# Sequential Design of a 78-Residue Minibinder against a Bacterial UspA Domain-Containing Protein

The target is a UspA domain-containing protein from Bacteria.

Target sequence: MKMVNSIKPTETTFQRILFCTDFSENADFAFNFAVDAATRHPGSQLYLLHVIPETEAQFWKSYIYEVEGIDAKARHDINERIDQTYRSKLPKDLELKVEFRIGKDYQEILRFTRENQIDLIVMGRQGHNALQEAFFGNVTEKVVRKADSVVLVVPLSYRERLSNS

Starting binder sequence: EFIVPKTKEDIARMIEAVRSDPDLRALNGIPPAKVTLEQIKRNPMPPLNYLGRRRRPLVFEDKSGKKKVFLVPVDALQ

Here is the predicted structure of the unmutated complex.
């Protein structure tokens, strides 16, 4: 694909793409759109970011950090989940760069985006513990409001539309 | 020791192992001899998300002071 020398209002290019996951069904569905975006922009880099909430990290510090072998077990569990859920969906030559952070999820997403010059953030509209009546998940809402990059928000309900096409 | 049961069968085996170990001491309020599905459901410790599945932690300590942690999936406690 030949890049355009200047960007016009109807033209876009994505070279550094961030997929954010909380391992929810909506995030898993949204991943398909991140892969599609990366495939349409040859030479692009695809990142997966998972942010471990500070409150869960506090439980780890209070009860779990002294458990022998915890790092190895956690790495194994993480790799297995990523392999089964995300890497299995990748085209042959597309690499997935997996990253983890600890902190407030939207703040860490925004920090990662700035630090890595992310062009496009892909995420689900909802997460695990979304209130039934909420329009956006809390994380998604804050990222959309504050991000300096393009944000693609994928609703889970869109899956039904694809099934009918 | 850090154990992440996946199935109802894994949880049943965990319960039996915990209940039969005289050296364990609870750090989260459920004595090892009293661990049952019902007691785990009522565990006051808040659930956490571990790789996309909500889990109730159970924390024990053996006589040597080593922690033994189980992350029991909430959706398997029906």
């Amino acid at each position: 694909m030949k890049m355009v020398n200047s960007i016009k209002p109807t033209e876009t290019t994505f070279q550094r793409i961030l997929f954010c996951t909380d391992f929810s069904e909506n995030a898993d569905f949204a991943f398909n759109f991140a892969v599609d975006a990366a495939t349409r922009h040859p030479g692009s880099q695809l990142y997966l970011l998972h942010v471990i909430p500070e409150t869960e990290a506090q439980f780890w510090k209070s009860y779990i950090y002294e458990v022998e072998g915890i790092d190895a077990k956690a790495r194994h569990d993480i790799n297995e989940r990523i392999d089964q859920t995300y890497r299995s969906k990748l085209p042959k030559d597309l690499e997935l760069k997996v990253e983890f952070r600890i902190g407030k999820d939207y703040q860490e997403i925004l920090r990662f985006t700035r630090e890595n010059q992310i062009d496009l953030i892909v995420m689900g509209r909802q997460g695990h513990n979304a209130l039934q009546e909420a329009f956006f998940g809390n994380v998604t809402e804050k990222v959309v409001r504050k991000a300096d990059s393009v944000v693609l928000v994928v609703p889970l309900s869109y899956r039904e539309r694809l099934s009918n096409s | 020791e850090f154990i992440v049961p996946k199935t109802k069968e894994d949880i049943a085996r965990m319960i039996e192992a915990v209940r039969s170990d005289p050296d364990l001491r609870a750090l989260n309020g459920i004595p090892p001899a009293k661990v049952t599905l019902e007691q785990i459901k009522r565990n006051p410790m808040p659930p956490l998300n571990y790789l996309g599945r909500r889990r109730r932690p159970l924390v024990f300590e053996d006589k040597s002071g080593k922690k033994k942690v189980f992350l029991v999936p909430v959706d398997a406690l029906q």

The structures and binding effects described here are all computed predictions; none was measured.

## Trial 1: L48I/R54M

The first trial made two replacements in the starting design, L48I in the binder's first strand and R54M in its second. The pair outperformed the parent sequence in silico, by a plain margin, and both were carried forward. The contacts do not explain this gain. I48 kept L48's contacts with the target's E56 and F59, while M54 gave up R54's hydrogen bond to the target's N129. Elsewhere, binder M45 lost contact with the target's Y63, and binder K67 lost a salt bridge with the target's E66. Which replacement helped cannot be told from the pair.

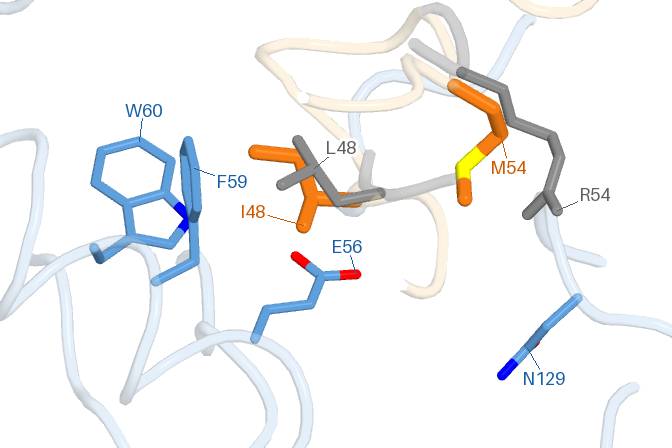
Close-up of L48I/R54M, with the old side chains in gray, the new ones in orange and the target's E56, F59, W60 and N129 in blue. These views use one predicted model apiece and draw its polar contacts as dashes; the description keeps to bonds found in a majority of the models.

## Trial 2: F2I

This trial replaced F2, in the loop at the binder's N-terminus, with isoleucine. F2I outperformed the parent sequence in silico by a wide margin and was carried forward. F2 had been in contact with the target's I64, I70 and K73. I2 held on to I64 and K73 and exchanged I70 for D71, at the edge of the same surface. A plausible reading is that this patch suits a compact aliphatic side chain better than a bulky aromatic ring.

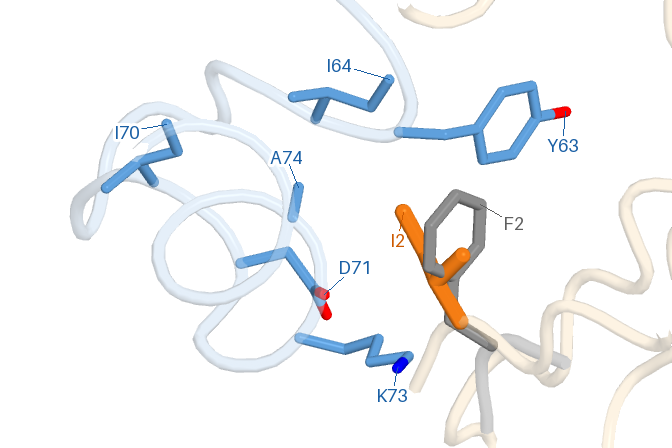
Close-up of F2I, with the target's Y63, I64, I70, D71, K73 and A74 drawn.

## Trial 3: I48N/N49V/P57L

Three replacements came together here: I48N and N49V in the first strand, and P57L in the second. The triple variant underperformed the parent sequence severely in silico, so the parent was kept. In the parent, I48 lay against the target's E56 and F59, and P57 also touched F59. The N49 side chain hydrogen-bonded to the backbone of the target's D22, while N49's own backbone hydrogen-bonded to E56. With the replacements, the model no longer placed the binder reliably. Valine cannot form a side-chain hydrogen bond, which may have contributed, but the three effects are not separable.

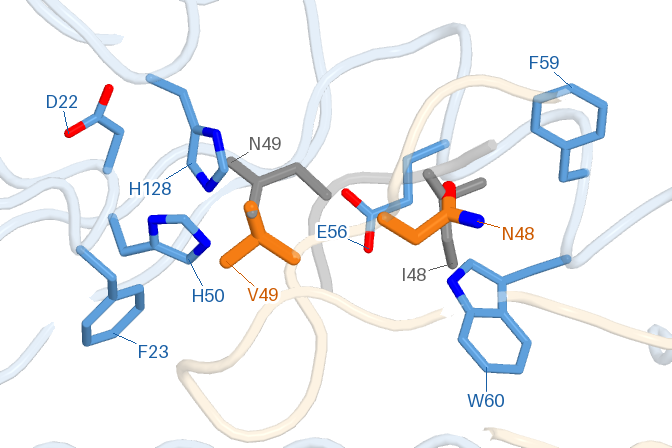
Close-up of I48N and N49V, with the target's D22, F23, H50, E56, F59, W60 and H128 drawn.

## Trial 4: L71F

L71, in the binder's third strand, was replaced with phenylalanine. L71F underperformed the parent sequence in silico, by a plain rather than a drastic margin, and was dropped. L71 had rested against the target's F59; F71 touched I64 instead. Both side chains are hydrophobic, so the larger size of phenylalanine is the likelier source of the shift.

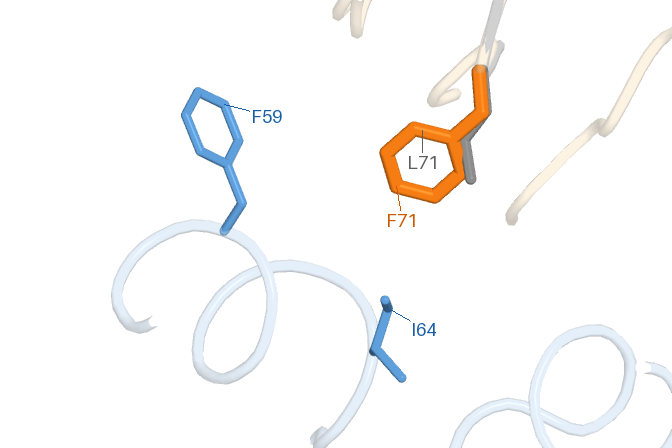
Close-up of L71F, with the target's F59 and I64 drawn.

## Trial 5: L71V

The same position was next given valine, a smaller hydrophobic residue. L71V fell far below the parent sequence in silico and was not kept. V71 had no lasting contact with the target, probably because its shorter side chain did not reach F59 as leucine had. Losses also appeared at a distance: binder I2 and V4 both came away from the target's K73, and binder L51 lost the target's F100.

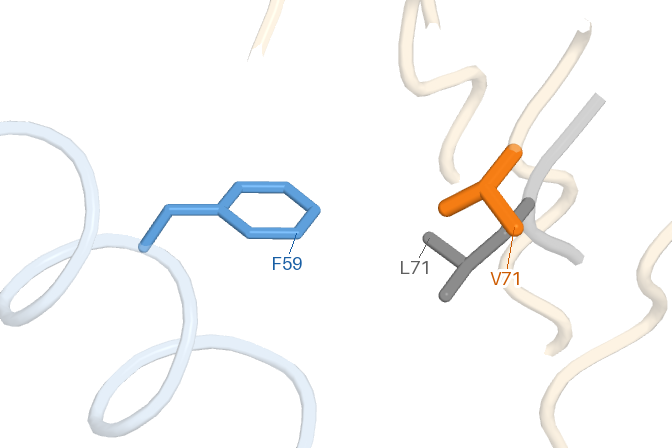
Close-up of L71V, with the target's F59 drawn.

## Trial 6: Y50R

Y50, in the first strand, was replaced with arginine. On its own, Y50R underperformed the parent sequence by a large margin in silico, and the tyrosine stayed. Y50 had made contact with the target's W60, I64 and D77, and had also hydrogen-bonded to D77. Arginine's positive charge might have been expected to suit D77, yet the variant gave no dependable placement on the target. One likely reason is that arginine has no aromatic ring to set against W60 and I64.

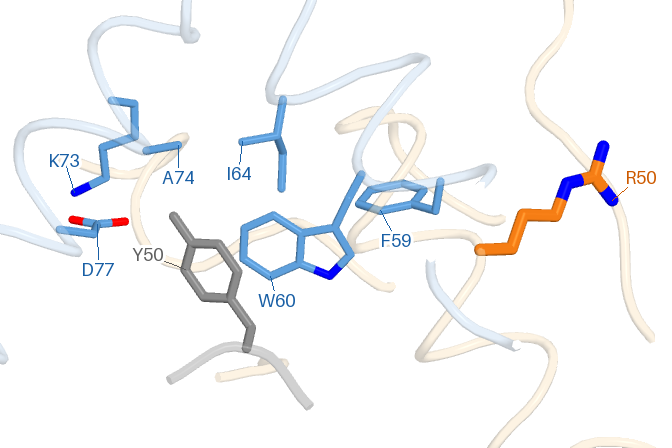
Close-up of Y50R, the variant laid onto the earlier design's pose, with the target's F59, W60, I64, K73, A74 and D77 drawn.

## Trial 7: E1D/V4L/M45Q

This trial combined E1D and V4L near the N-terminus with M45Q in the loop before the first strand. The combination was predicted to be much worse than the parent sequence, which was retained. In the parent, E1 made only marginal contact with the target's D71, V4 lay against K73, and M45 lay against F59. The variant's modelled position was too uncertain for its contacts to be read. M45Q sets a polar side chain near the aromatic F59, a possible weakness, but no single replacement can be held responsible.

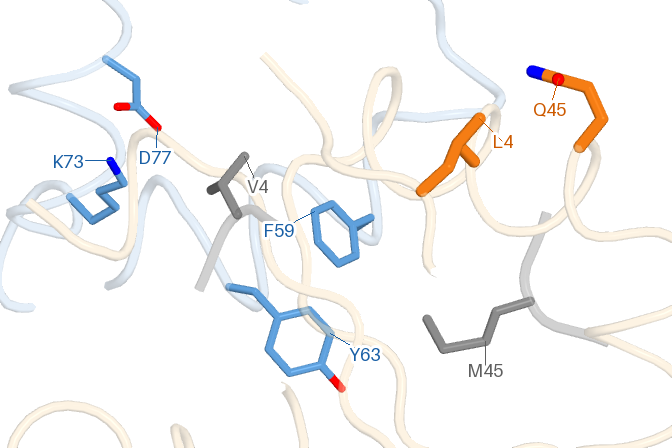
Close-up of V4L and M45Q, the variant laid onto the earlier design's pose, with the target's F59, Y63, K73 and D77 drawn.

## Trial 8: E1T/N49S/Y50R

Here E1T at the N-terminus was joined by N49S and Y50R in the first strand. The triple variant strongly underperformed the parent sequence in silico, and none of it was carried forward. The replacements affected E1's slight contact with the target's D71, N49's hydrogen bonds to D22 and E56, and Y50's contacts with W60, I64 and D77. No trustworthy pose emerged. Y50R alone had already given a comparably large drop, so this result says little about E1T or N49S.

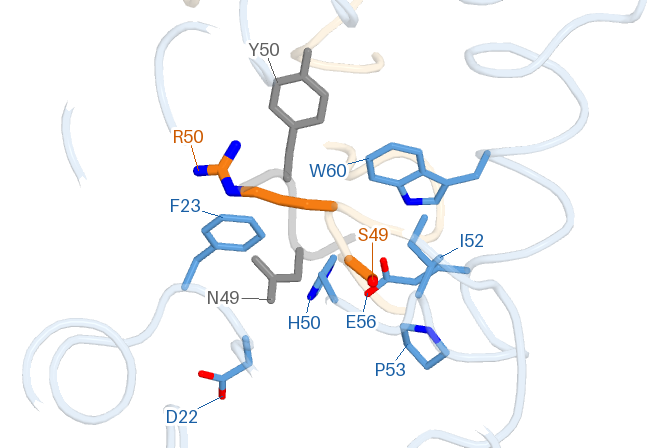
Close-up of N49S and Y50R, the variant laid onto the earlier design's pose, with the target's D22, F23, H50, I52, P53, E56 and W60 drawn.

## Trial 9: I3K/A26S/L37I

Three replacements were made at positions without steady target contact: I3K in the N-terminal loop, A26S in a later loop and L37I in the second helix. Together they outperformed the parent sequence in silico, by a plain margin, and all three were carried forward. The new side chains did not touch the target either. The changes came at their neighbors: E1 gained contact with the target's K73, and I2 gained a backbone hydrogen bond to D71 and contact with A74, while losing I64. The benefit may therefore be indirect, and its source among the three is unknown.

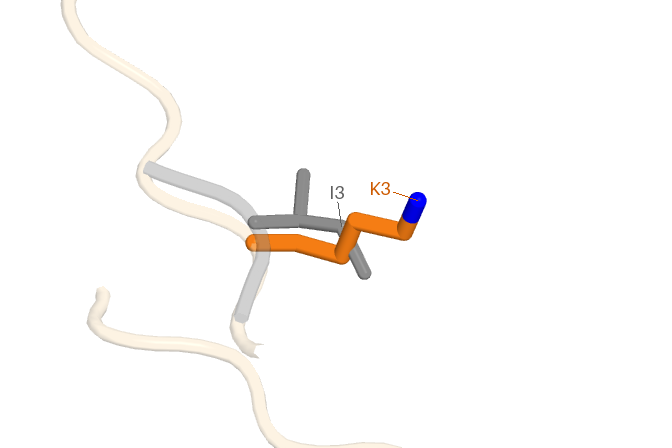
Close-up of I3K, with no target residue close enough to be drawn.

## Trial 10: L71Y

Position 71 was now replaced with tyrosine. L71Y underperformed the parent sequence in silico by a wide margin and was discarded. Y71 still touched the target's F59, as L71 had, so the local contact does not account for the drop. The visible losses were at the N-terminus, where E1 lost K73 and I2 lost both its backbone hydrogen bond to D71 and its packing there. Tyrosine's extra bulk may have disturbed the fit, though the contacts do not show how.

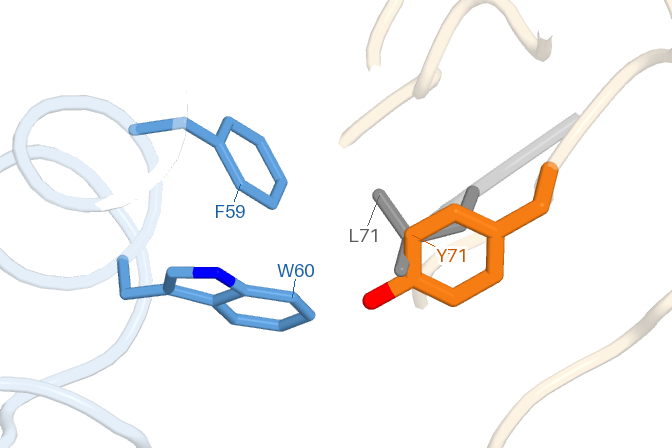
Close-up of L71Y, with the target's F59 and W60 drawn.

## Trial 11: I48H/L51I

I48H in the first strand was paired with L51I in the loop that follows. The pair scored far below the parent sequence in silico, and neither was kept. L51 was among the best-connected binder residues, touching the target's F23, D77, I78, R81 and F100, with a backbone hydrogen bond to R81. I48 covered E56 and F59. The model lost its confidence in where the variant sits. Histidine is more polar than isoleucine and may suit F59 less well, but the contribution of L51I remains open.

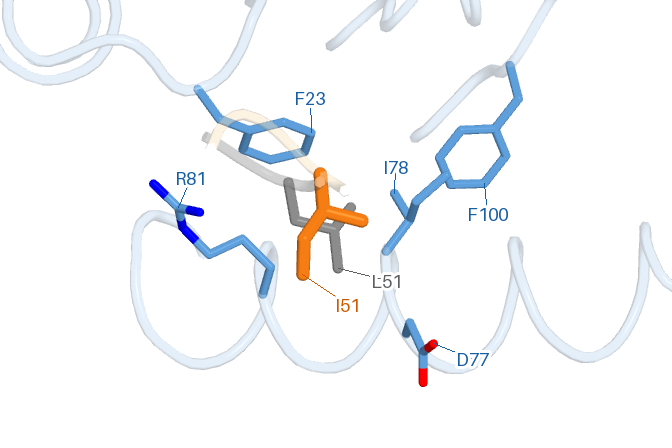
Close-up of L51I, with the target's F23, D77, I78, R81 and F100 drawn.

## Trial 12: I48Q/P57Y

This trial joined I48Q in the first strand to P57Y in the second. The double variant underperformed the parent sequence heavily in silico, so both original residues remained. I48 and P57 both lay against the target's F59, with I48 also touching E56. No reliable arrangement was predicted after the change. Glutamine's polarity is a poor match for F59 and may be part of the cause; P57Y was not tested separately.

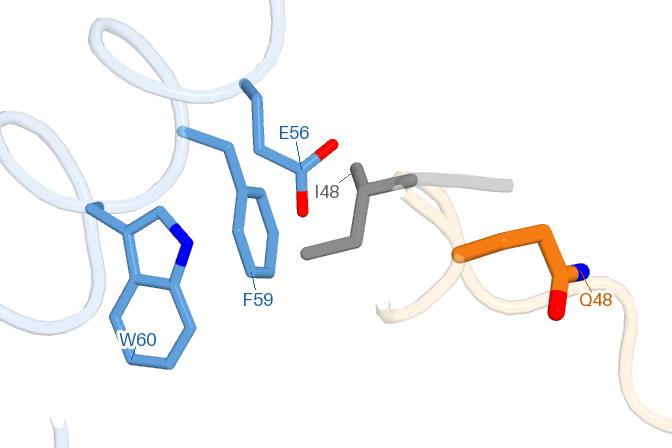
Close-up of I48Q, with the target's E56, F59 and W60 drawn.

## Trial 13: N49G/Y50K

Two adjacent first-strand residues were replaced, N49 with glycine and Y50 with lysine. The result was a large predicted loss against the parent sequence, which stood. Glycine has no side chain to hydrogen-bond to the backbone of the target's D22, and lysine brings no aromatic ring to W60 and I64. Either lack could plausibly have hurt, and the placement of the variant was left unresolved.

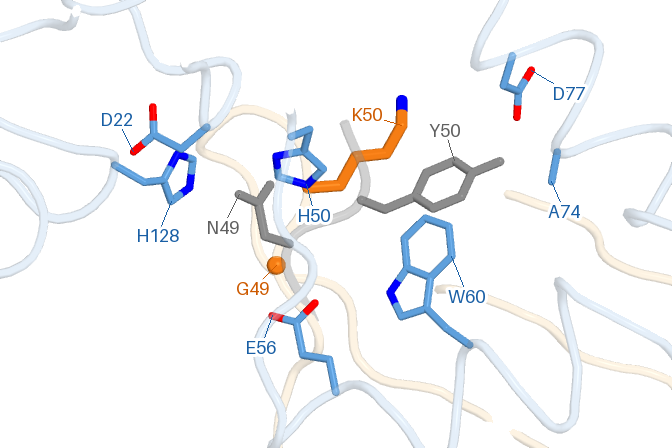
Close-up of N49G and Y50K, the variant laid onto the earlier design's pose, with the target's D22, H50, E56, W60, A74, D77 and H128 drawn.

## Trial 14: N49H

N49 was replaced alone, with histidine. N49H greatly underperformed the parent sequence in silico and was set aside. Histidine can also form hydrogen bonds, yet the model did not settle on a pose that would show whether the links to the target's D22 and E56 survived. Its larger ring may not fit where asparagine did.

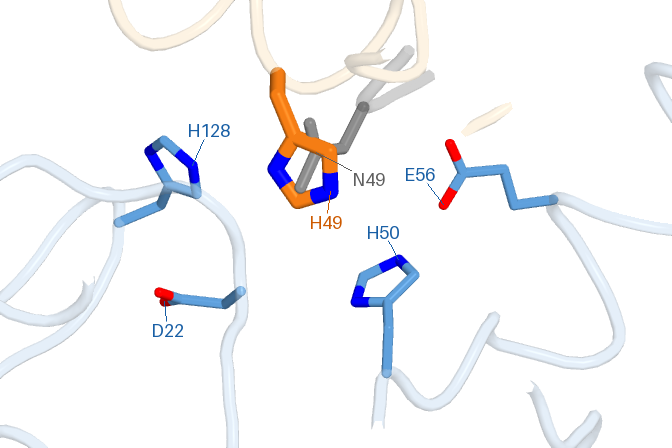
Close-up of N49H, with the target's D22, H50, E56 and H128 drawn.

## Trial 15: R19K/I48L

R19K, in the first helix and away from the target, was combined with I48L, which restored the starting design's leucine. The pair fell well short of the parent sequence in silico, and neither was carried forward. L48 kept the contacts with the target's E56 and F59, and position 19 had no steady contact before or after. The only listed loss was I2's contact with A74, too little to explain so large a drop.

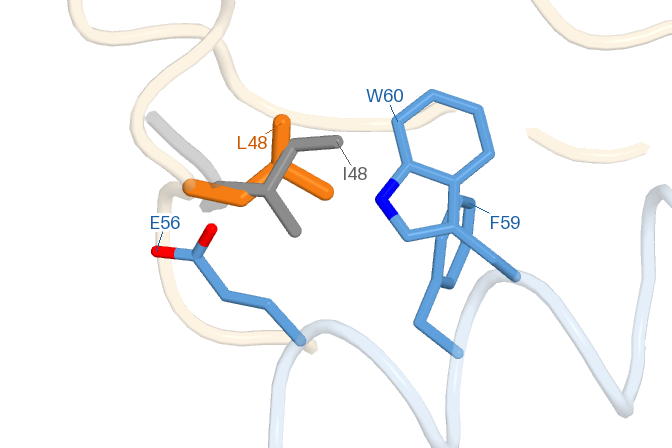
Close-up of I48L, with the target's E56, F59 and W60 drawn.

## Trial 16: N49S

Serine was tried at position 49 by itself. N49S underperformed the parent sequence by a large margin in silico, and asparagine was retained. Serine is polar and can hydrogen-bond, but it is shorter than asparagine, which may have put the backbone of the target's D22 out of reach. The variant's pose was too doubtful to confirm this.

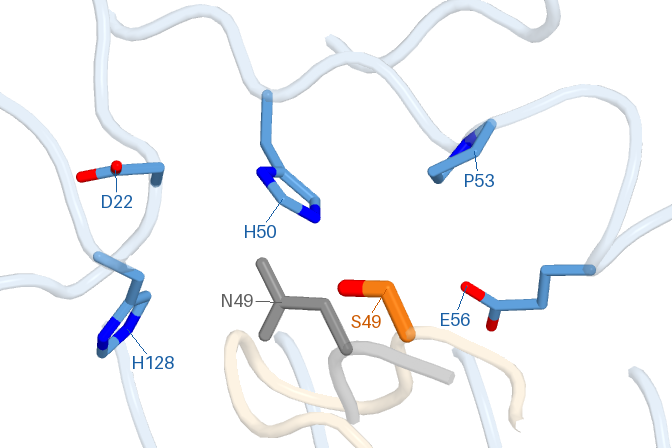
Close-up of N49S, with the target's D22, H50, P53, E56 and H128 drawn.

## Trial 17: I48K/N49F

The last trial replaced I48 with lysine and N49 with phenylalanine. This pair, too, was predicted to be far worse than the parent sequence, and it was rejected. Lysine's charge is ill suited to the hydrophobic face of F59, and phenylalanine cannot supply N49's side-chain hydrogen bond to D22. These are plausible causes, not separated ones, and no firm pose was obtained.

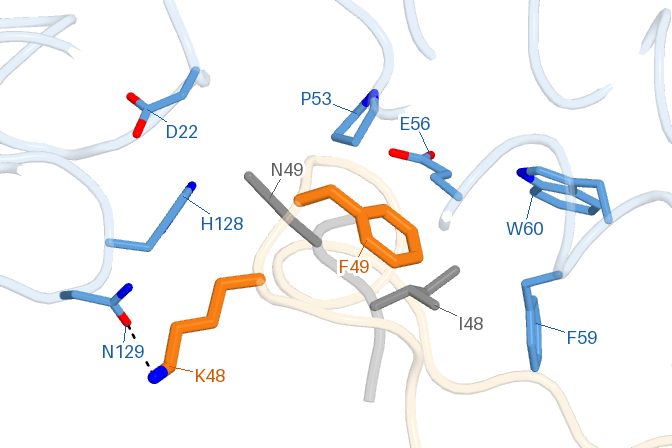
Close-up of I48K and N49F, with the target's D22, P53, E56, F59, W60, H128 and N129 drawn.

## Overall Best Design

The overall best design was the one from trial 9, carrying F2I/I3K/A26S/L37I/L48I/R54M. It outperformed the starting design by a large margin in silico, with a confidently predicted interface.

Final binder sequence: EIKVPKTKEDIARMIEAVRSDPDLRSLNGIPPAKVTIEQIKRNPMPPINYLGRMRRPLVFEDKSGKKKVFLVPVDALQ

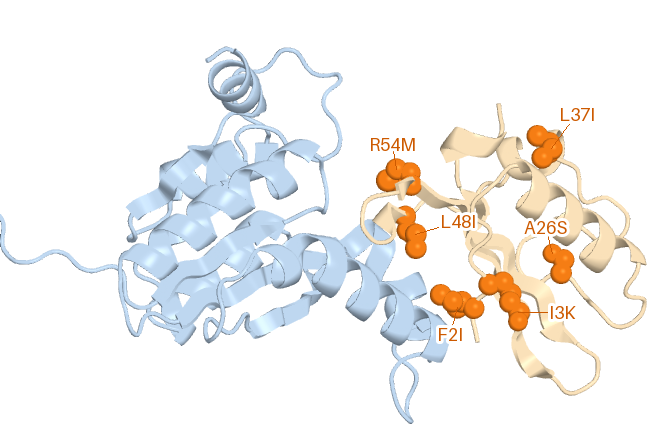
The whole final complex, with the target in pale blue, the binder in pale orange and the side chains that differ from the start as orange spheres.

## What This Target Wants from a Binder

The predictions favor a binder whose first strand and following loop, positions 48 to 51, are anchored on the target's helices, with support from the N-terminal loop and the third strand.

Position 49 favors asparagine, whose side chain hydrogen-bonds to the backbone of D22. Histidine and serine each failed alone in silico, so polarity by itself was not enough. Position 50 favors tyrosine, which combines an aromatic surface for W60 and I64 with a hydrogen bond to D77. Arginine alone was strongly disfavored, and lysine fared no better in a pair.

Position 48, facing E56 and F59, appears to favor isoleucine. Polar or charged replacements all came with large predicted losses, though always alongside another change, and the evidence against leucine is likewise confounded. Position 71 favors leucine against F59: valine, phenylalanine and tyrosine were each worse alone, phenylalanine least so. Position 2 favors isoleucine over phenylalanine beside D71 and K73.

L51 has broad contacts and is best left alone, although its one replacement was never isolated. The roles of V4, M45 and P57 are similarly unproven. Changes away from the interface can matter too, as I3K/A26S/L37I showed, but which of them helped is unknown.

The main things to avoid are positive charge in place of Y50, any tested substitute for N49, and changes of size at L71.